Redesigning a minibinder for a bacterial arginine repressor

The target is a bacterial arginine repressor: MPDKNQPARLEAIKKLLRETLISDQKTLVSLLKTQFGIETNQPVLSRDLRRLGVSKKEINQEMFYALPDLDIRIELIKQAIIEIKYNEALIVIKTHPGLAAFIGDYIDQETELDILGCLAGENIVFITCHSIKNIQKTYEMICQKLHFKKNAS

The starting binder is: DEFNELLIQFLEEIIKFFQSKEMSEEVREALRKLKNGEKLSKRERRKLIKALVKILIEHPDYSSDVIHIIKILIQ

The predicted pose of the binder on its target:
């Protein structure tokens, strides 16, 4: 069954949860009606909360609804990267198609990396370093910053 | 099927809701193809992934559904 109002209802729920401590679905239903004019019920709301990844968080020994404390960029990085390798001159990141530019932008924002810059295609990022003498160290820093777990064997 | 019909329908509603965010006809057609089980070209897949990444970054509160669709697209 299509739910044409779900996007607007989800936005309202997010705003309420960011601005107000709410501990039960009855209160959330009431606030959606009084503050946003949105009619809903607990079964629909339960599905909405699950879709938003809402959990309960303890504040002063009471349990309140909370939006996830997720750095979405880290989650996307973990999905994007196929492998990271290097030779004597370059560090190369292979990504799934369409995700290389995001990885390149993330690397350009990292001020702690000892790189001259990077070039992103559709599925590959080439990284140049300030010094090739320590390229293994730079490679390991990049793996760390991108949350990339190297194969053990 | 590798696509959840409800998730695709939800994403269509998100895109309509944020229509001022420059969603192209190519992306809308790609979503229609996914909804109908049609195969996407490599170019269509890349463009849809890029649009989903933009939504994910600009509207992180929708992250689990958007990431789920991205994961399906990169398989």
């Amino acid at each position: 069954m299509p739910d044409k109002n779900q996007p607007a209802r989800l936005e309202a729920i997010k705003k309420l949860l960011r601005e107000t401590l709410i501990s039960d679905q009855k209160t959330l239903v009431s606030l959606l009606k009084t503050q946003f004019g949105i009619e809903t019920n607990q079964p629909v709301l339960s599905r909405d909360l699950r879709r938003l990844g809402v959990s309960k968080k303890e504040i002063n020994q009471e349990m309140f609804y909370a939006l996830p404390d997720l750095d979405i960029r880290i989650e996307l990085i973990k999905q994007a990267i196929i492998e990271i390798k290097y030779n004597e001159a370059l560090i190369v990141i292979k990504t799934h198609p369409g995700l290389a530019a995001f990885i390149g932008d993330y690397i350009d924002q990292e001020t702690e990396l000892d790189i001259l810059g990077c070039l992103a295609g559709e599925n590959i990022v080439f990284i140049t370093c300030h010094s090739i003498k320590n390229i293994q160290k730079t490679y390991e820093m990049i793996c760390q910053k991108l949350h990339f777990k190297k194969n053990a064997s | 099927d590798e696509f959840n019909e409800l998730l695709i329908q939800f994403l269509e509603e998100i895109i309509k809701f944020f229509q001022s965010k420059e969603m192209s006809e190519e992306v809308r057609e790609a979503l229609r193809k996914l909804k109908n089980g049609e195969k996407l070209s490599k170019r269509e897949r890349r463009k849809l992934i890029k649009a989903l990444v933009k939504i994910l970054i600009e509207h992180p509160d929708y992250s689990s559904d958007v990431i789920h669709i991205i994961k399906i697209l990169i398989q």

Every structure and every effect on binding described here is a computer prediction, and none has been measured.

Q: What does arginine in place of the binder's Lys50 do?

A: The substitution is computed to be neutral. It trades one long, positive side chain for another in helix 3. Neither version settles into a reliable position on the target, so there are no contacts to compare, and the starting design stays.

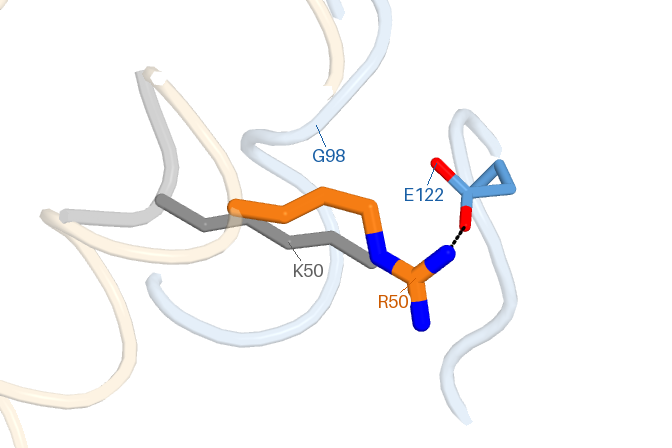
Arginine in place of Lys50 near the target's Gly98 and Glu122, with the old side chain in gray, the new one in orange and target residues in blue. Each close-up shows one of several predicted models, with close polar atoms joined by dashes; a bond that most other predictions lack is treated as absent in the text.

Q: How does the binder fare with leucine in place of Phe18 and valine in place of Ile74?

A: This pair is computed to be unfavorable. Both substitutions shrink a hydrophobic side chain, in helices 1 and 4 respectively. The binder's placement remains uncertain, so contacts cannot explain the drop.

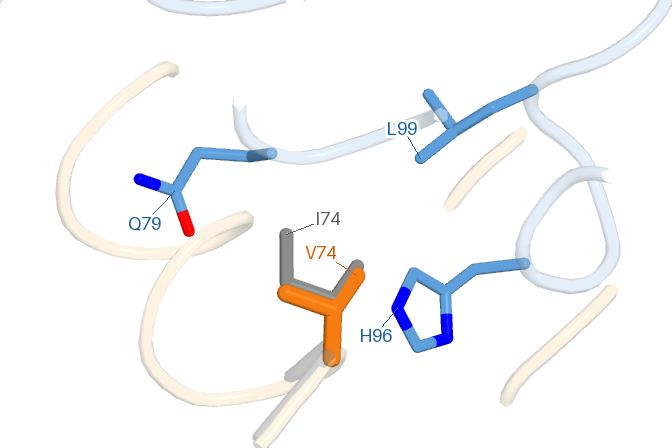
Valine in place of Ile74, with the target's Gln79, His96 and Leu99.

Q: What about leucine in place of the binder's Asp61 and glutamine in place of its Ser64?

A: The computed result is about the same as for the starting design, which is kept. A loop loses a negative charge and helix 4 gains a longer polar side chain, but no convincing binding mode appears.

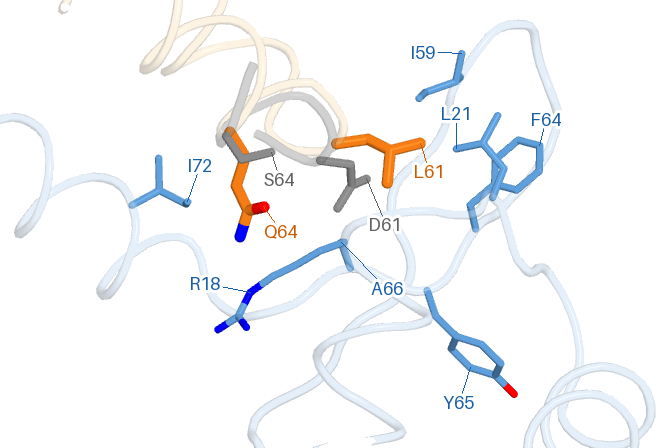
Leucine in place of Asp61 and glutamine in place of Ser64, with the target's Leu21, Ile59, Ala66 and Ile72.

Q: Suppose the binder has threonine in place of Phe17 and glutamine in place of Ile74?

A: Together they are computed to be unfavorable. Helices 1 and 4 each give up a hydrophobic residue for a polar one. That could cost packing, though without a dependable model of the complex this is a guess.

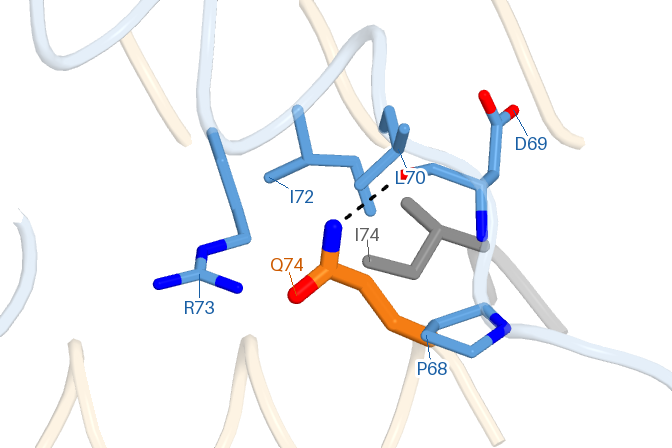
Glutamine in place of Ile74, with the target's Asp69, Ile72 and Arg73.

Q: What comes of methionine in place of Ile14, tyrosine in place of Arg46 and tryptophan in place of Tyr62 on the binder?

A: The trial is computed to be unfavorable. It alters helix 1, helix 3 and a loop at once, and the added aromatic bulk produces no trustworthy interface. No single substitution can be blamed.

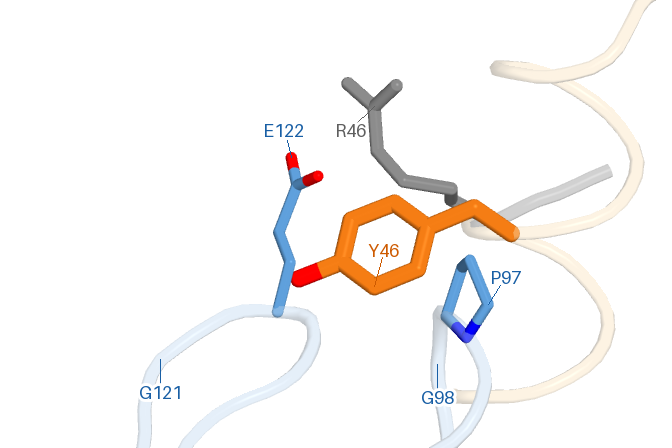
Tyrosine in place of Arg46, with the target's Pro97, Gly98 and Glu122.

Q: And a binder with tyrosine in place of Val53, arginine in place of Leu56 and serine in place of Asp65?

A: Against the starting design, this set is computed to be unfavorable. Two aliphatic residues in helix 3 become larger and more polar, and helix 4 loses a charge. The docking is still too uncertain to show why it matters.

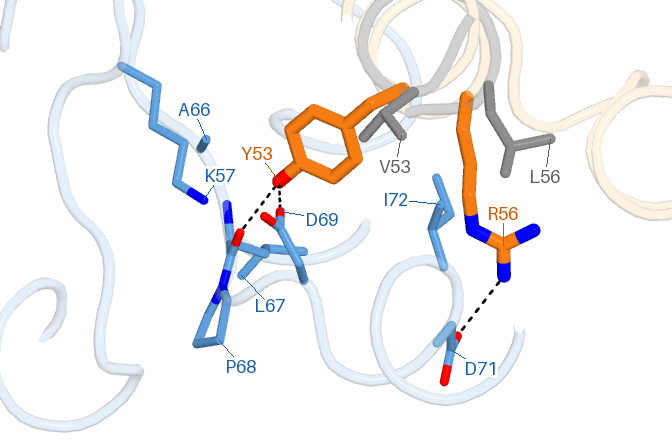
Tyrosine in place of Val53 and arginine in place of Leu56, with the target's Lys57, Leu67, Asp69 and Ile72.

Q: What happens with methionine in place of the binder's Phe17 and phenylalanine in place of its Ile49?

A: The combination is computed to be unfavorable. Helix 1 loses a ring and helix 3 gains one, with both sites remaining hydrophobic. There are again no reliable contacts to interpret, and the starting sequence is still the best design so far.

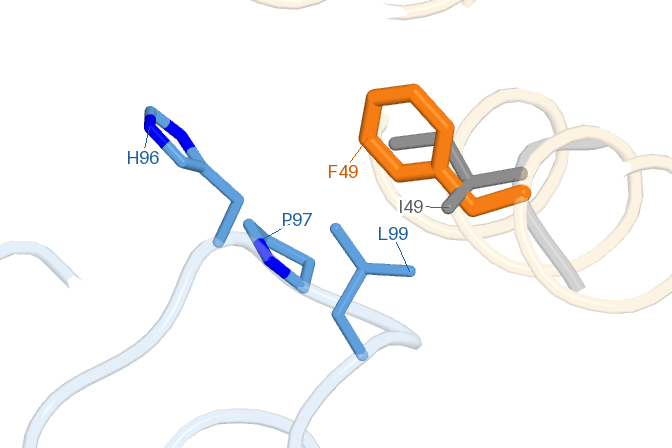
Phenylalanine in place of Ile49, with the target's His96, Pro97 and Leu99.

Q: How do glutamine in place of Glu13 and tyrosine in place of Ile67 affect the binder?

A: They are computed to be favorable, and both are carried forward. The binder now has a defined position, with its Tyr67, in helix 4, lying against the target's Ile72, Glu75, Leu76 and Gln79. Tyrosine plausibly suits this mixed surface, offering a broad ring to the aliphatic residues and a hydroxyl that tolerates polar neighbors. The binder's Gln13, in helix 1, makes no lasting contact. This points toward the tyrosine, although the trial does not separate the two.

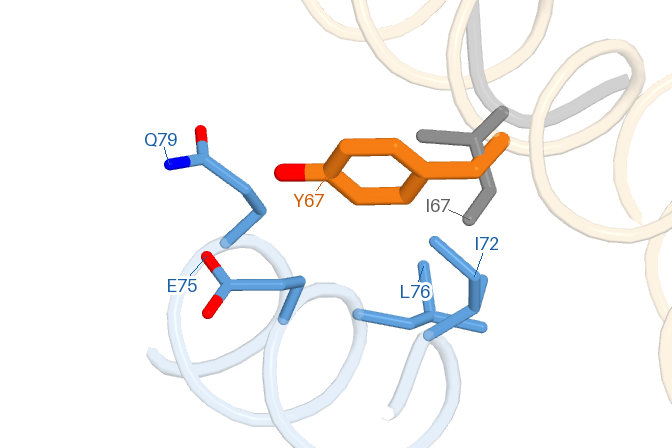
Tyrosine in place of Ile67, with the target's Ile72, Glu75, Leu76 and Gln79.

Q: What is the effect of alanine in place of the binder's Arg46?

A: This substitution is computed to be favorable and joins the best design so far. The arginine, in helix 3, touches the target's Pro97 and forms a salt bridge with its Glu122, while alanine keeps only the proline contact.

The binder's neighboring residues take up the work: Lys42 reaches the target's Pro97, and Arg43 pairs with its Glu122. Meanwhile, the binder's Lys50 and Ser63 lose touch with the target's Gly98 and Ile72, respectively. A small side chain may let the helix sit more comfortably against the proline's loop, and a salt bridge can be expendable when a neighbor replaces it.

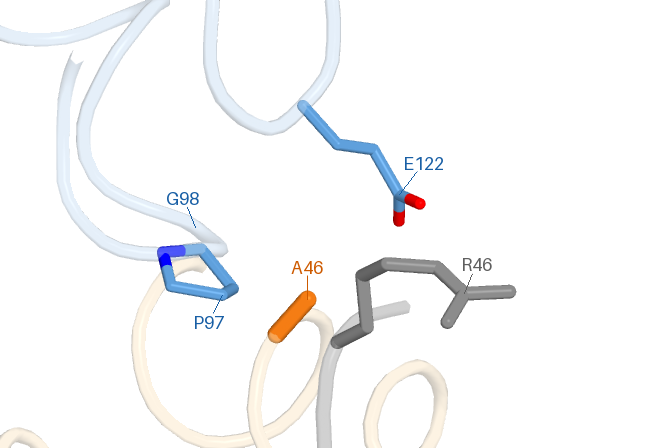
Alanine in place of Arg46, with the target's Pro97, Gly98 and Glu122.

Q: What does phenylalanine in place of the binder's Gln13 do?

A: It is computed to be neutral, and glutamine stays. Neither side chain holds a contact with the target in this arrangement, so the ring presumably has nothing to cover. The salt bridge from the binder's Arg43 to the target's Glu122 disappears at little apparent cost.

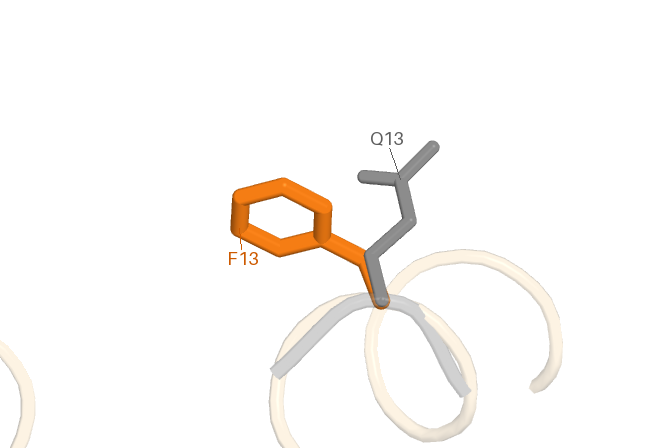
Phenylalanine in place of Gln13, with no target residue close enough to be drawn.

Q: How does the binder respond to glutamine in place of Pro60, histidine in place of Asp61 and lysine in place of Tyr67?

A: The three are computed to be strongly unfavorable. The complex is no longer modelled reliably. The binder's loop residues 60 and 61 have no stable contacts to lose, whereas its Tyr67 covers the target's Ile72, Glu75, Leu76 and Gln79. A flexible, charged lysine is probably a poor stand-in for that ring, though removing the proline could also unsettle the loop.

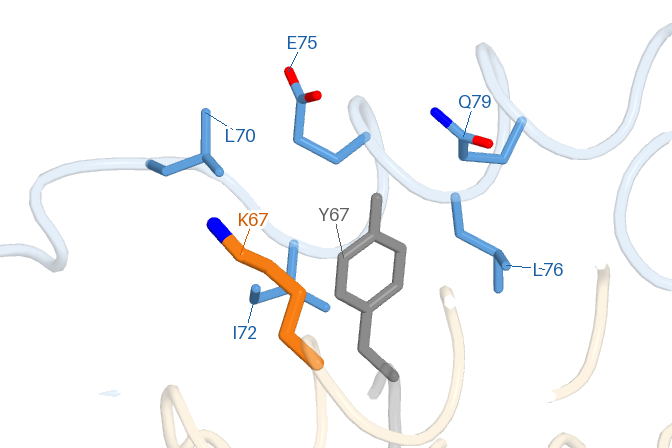
Lysine in place of Tyr67, with the target's Ile72, Glu75, Leu76 and Gln79.

Q: What if the binder carries asparagine in place of Val53, tyrosine in place of Asp61 and histidine in place of Tyr67?

A: This trial is computed to be very unfavorable. Beyond the loop change, it disturbs two packing sites: the binder's Val53 against the target's Phe102, and its Tyr67 against the patch around the target's Leu76. Both replacements are more polar, and either might explain why the binder loses its defined position.

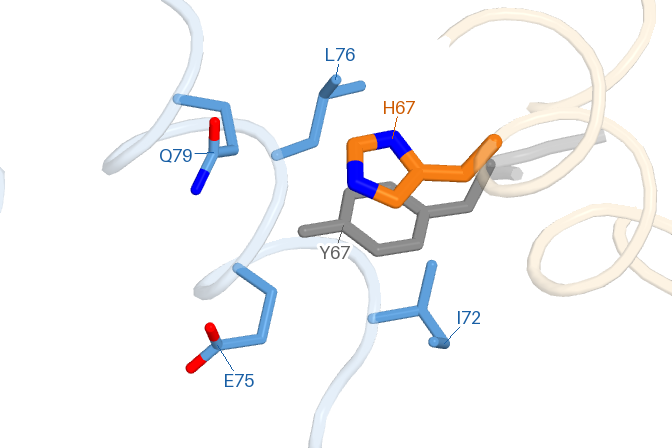
Histidine in place of Tyr67, with the target's Ile72, Glu75, Leu76 and Gln79.

Q: What follows from valine in place of Ala46, isoleucine in place of Lys47 and proline in place of Ile70 on the binder?

A: The set is computed to be unfavorable by a wide margin. No credible interface remains, and each substitution is a suspect. Valine adds bulk beside the target's Pro97, and isoleucine cannot keep the salt bridge from the binder's Lys47 to the target's Glu122. Proline replaces a residue resting on the target's Leu76 and, lacking a backbone amide hydrogen, may break helix 4.

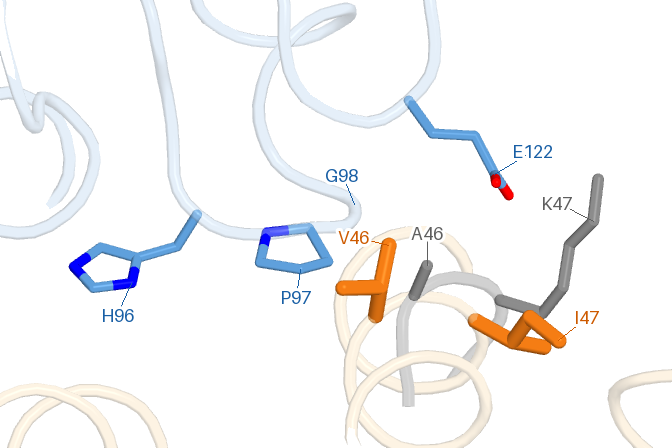
Valine in place of Ala46 and isoleucine in place of Lys47, with the target's His96, Pro97 and Glu122.

Q: How does the binder do with phenylalanine in place of Gln13, proline in place of Asp65 and isoleucine in place of His68?

A: The trio is computed to be strongly favorable and becomes the best design so far. None of the old residues has a persistent target contact. Now the binder shifts, and its Ile68, in helix 4, nestles against the target's Arg18, Glu19, Thr20 and Leu21. Its Phe13 meets the target's Ile59 and Asn60, while its Pro65 only grazes the target's Leu21 and Ile59. Proline is generally easier to accommodate near the start of a helix, as here, than in the middle.

The binder's Phe10, Pro60 and Asp61 also gain contacts, with the target's Ile59, Asp69 and Lys57 respectively, while its Lys42, Arg43 and Leu56 lose those with the target's Pro97, Glu122 and Ile72. The gain probably comes from covering more hydrophobic surface. Phenylalanine alone is neutral, so any benefit from it seems to depend on the accompanying substitutions.

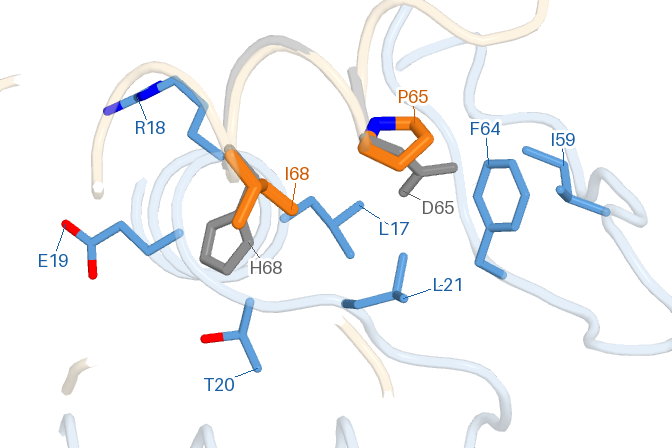
Isoleucine in place of His68 and proline in place of Asp65, with the target's Arg18, Glu19, Thr20, Leu21 and Ile59.

Q: What about alanine in place of Leu56, methionine in place of Ile57 and glutamate in place of Asp61 on the binder?

A: These are computed to be highly unfavorable. The binder's placement becomes uncertain, and all three original residues have partners. Its Leu56 leans on the target's Leu76. Its Ile57 touches the target's Phe102 and makes a backbone hydrogen bond to the target's Arg73, while its Asp61 forms a salt bridge with the target's Lys57. Two substitutions look conservative, but length and branching may matter as much as chemical class, and alanine removes packing surface. Their separate effects are unknown.

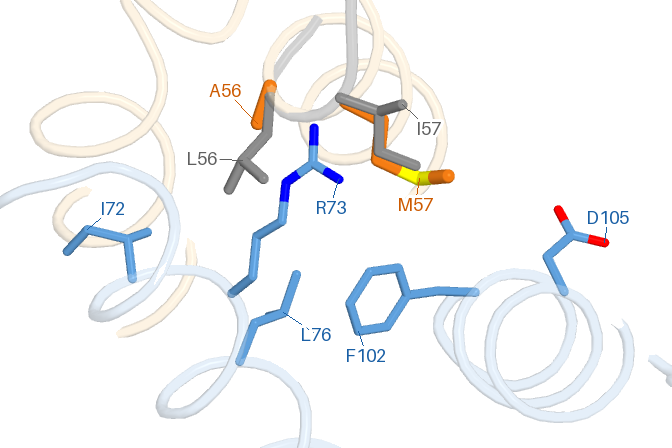
Methionine in place of Ile57 and alanine in place of Leu56, with the target's Arg73, Leu76 and Phe102.

Q: What does lysine in place of the binder's Ile68 do?

A: On its own, it is computed to be strongly unfavorable. Lysine touches the target's Glu19 and hydrogen bonds to its backbone, but gives up isoleucine's packing against the target's Arg18, Thr20 and Leu21. The binder's Ser63 also leaves the target's Ile72, and its Ser64 loses a hydrogen bond to the target's Leu67 backbone. The new polar contact apparently cannot pay for the lost fit.

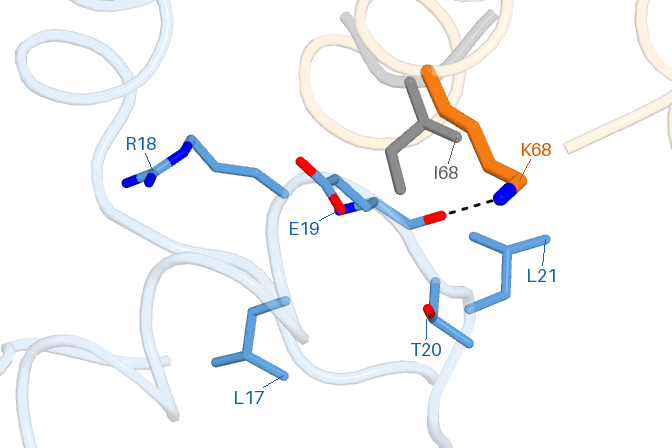
Lysine in place of Ile68, with the target's Arg18, Glu19, Thr20 and Leu21.

Q: And tyrosine in place of the binder's Ile68?

A: This too is computed to be very unfavorable. Isoleucine's contacts along the target's Arg18 to Leu21 give way to an unreliable model of the complex. Taken with lysine, the result suggests that this site prefers a compact, nonpolar side chain to a long or bulky one.

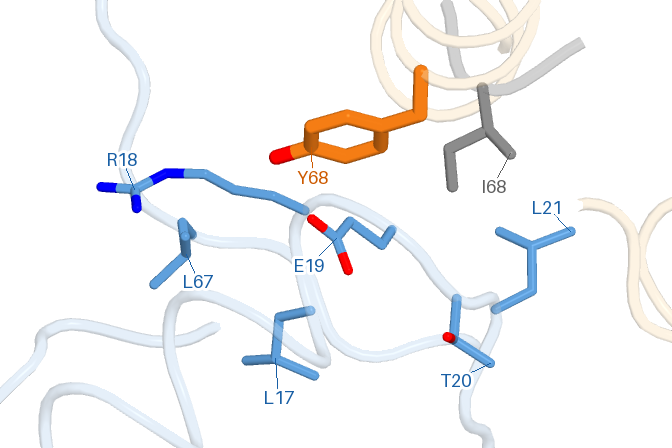
Tyrosine in place of Ile68, with the target's Arg18, Glu19, Thr20 and Leu21.

Q: How do glutamine in place of Ser63 and leucine in place of Ser64 change the binder?

A: The pair is computed to be about neutral, so the serines stay in helix 4. Both new residues still touch the target's Ile72, but the hydrogen bonds to its Asp69 and Leu67 backbone are lost. Leucine trades the target's Ala66 for its Leu21 and Phe64. Elsewhere, the binder's Asn4, Leu6 and Ile70 gain contacts while its Phe13, Leu56 and Pro60 lose some. The gains and losses seem to cancel.

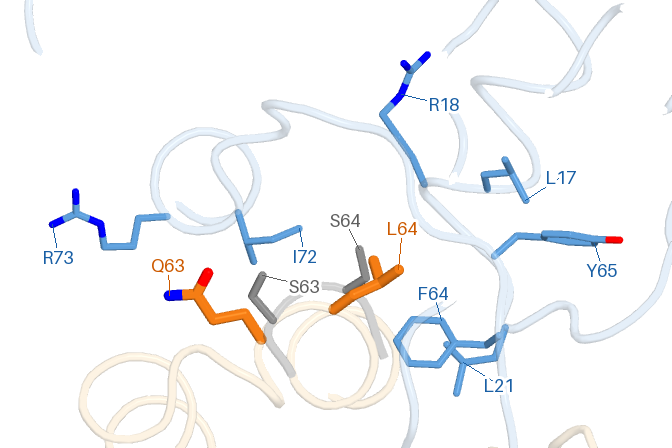
Glutamine in place of Ser63 and leucine in place of Ser64, with the target's Leu21, Phe64 and Ile72.

Q: What happens to the binder with asparagine in place of Ala46, lysine in place of Ser64 and tryptophan in place of Tyr67?

A: The trial is computed to be sharply unfavorable. It leaves no dependable interface. All three side chains grow at contact sites: position 46 by the target's Pro97, position 64 by its Ala66 and Ile72, and position 67 by its Arg18 and the Leu76 patch. Crowding is possible, but leucine is tolerated at 64 in the previous trial, so lysine's charge may matter more there than its size. The cause is not isolated.

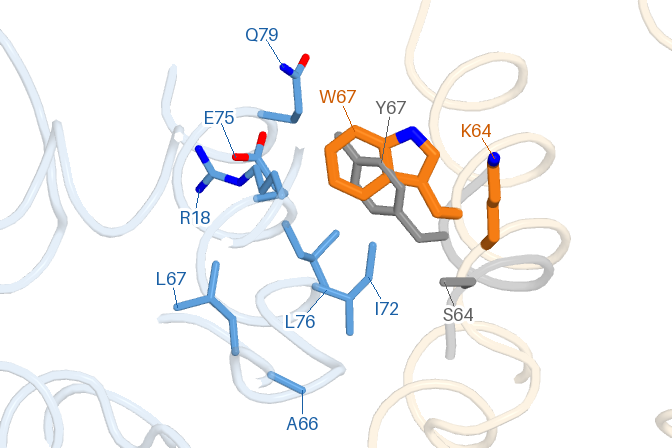
Tryptophan in place of Tyr67 and lysine in place of Ser64, with the target's Arg18, Ala66, Ile72 and Leu76.

The best design overall carries Phe13, Ala46, Pro65, Tyr67 and Ile68. It is computed to be far more favorable than the start, with a confidently modelled interface: DEFNELLIQFLEFIIKFFQSKEMSEEVREALRKLKNGEKLSKRERAKLIKALVKILIEHPDYSSPVYIIIKILIQ

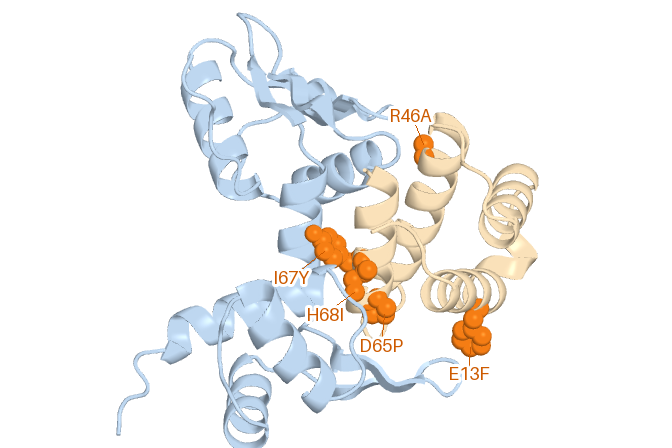
The final complex, with the target in pale blue, the binder in pale orange and the side chains that differ from the start as orange spheres.

For this target, the predictions favor two neighboring anchors on the binder's helix 4. Position 68 does best with a compact hydrophobic isoleucine against the target's Arg18 to Leu21, the preference best supported by single substitutions. Position 67 favors tyrosine across the target's Arg18, Ile72, Glu75, Leu76 and Gln79, though its alternatives all come with other changes.

On helix 3, the predictions favor a small residue at 46, facing the target's Pro97. The modelled interface continues with aliphatic residues at 49, 53, 56, 57 and 74, which cover the target's Leu76, Leu99 and Phe102, and with phenylalanines at 10 and 13 on the target's Ile59. The binder's Lys50, Asp61 and Lys71 add salt bridges to the target's Glu122, Lys57 and Glu19 respectively, while positions 63 and 64 accept either hydrogen-bonding serines or a glutamine and leucine pair.

The predictions argue most clearly against lysine or tyrosine at 68. More tentatively, they discourage replacing Tyr67, enlarging Ala46, shrinking the hydrophobic contacts of helix 3 or making them polar, and putting proline in the middle of helix 4.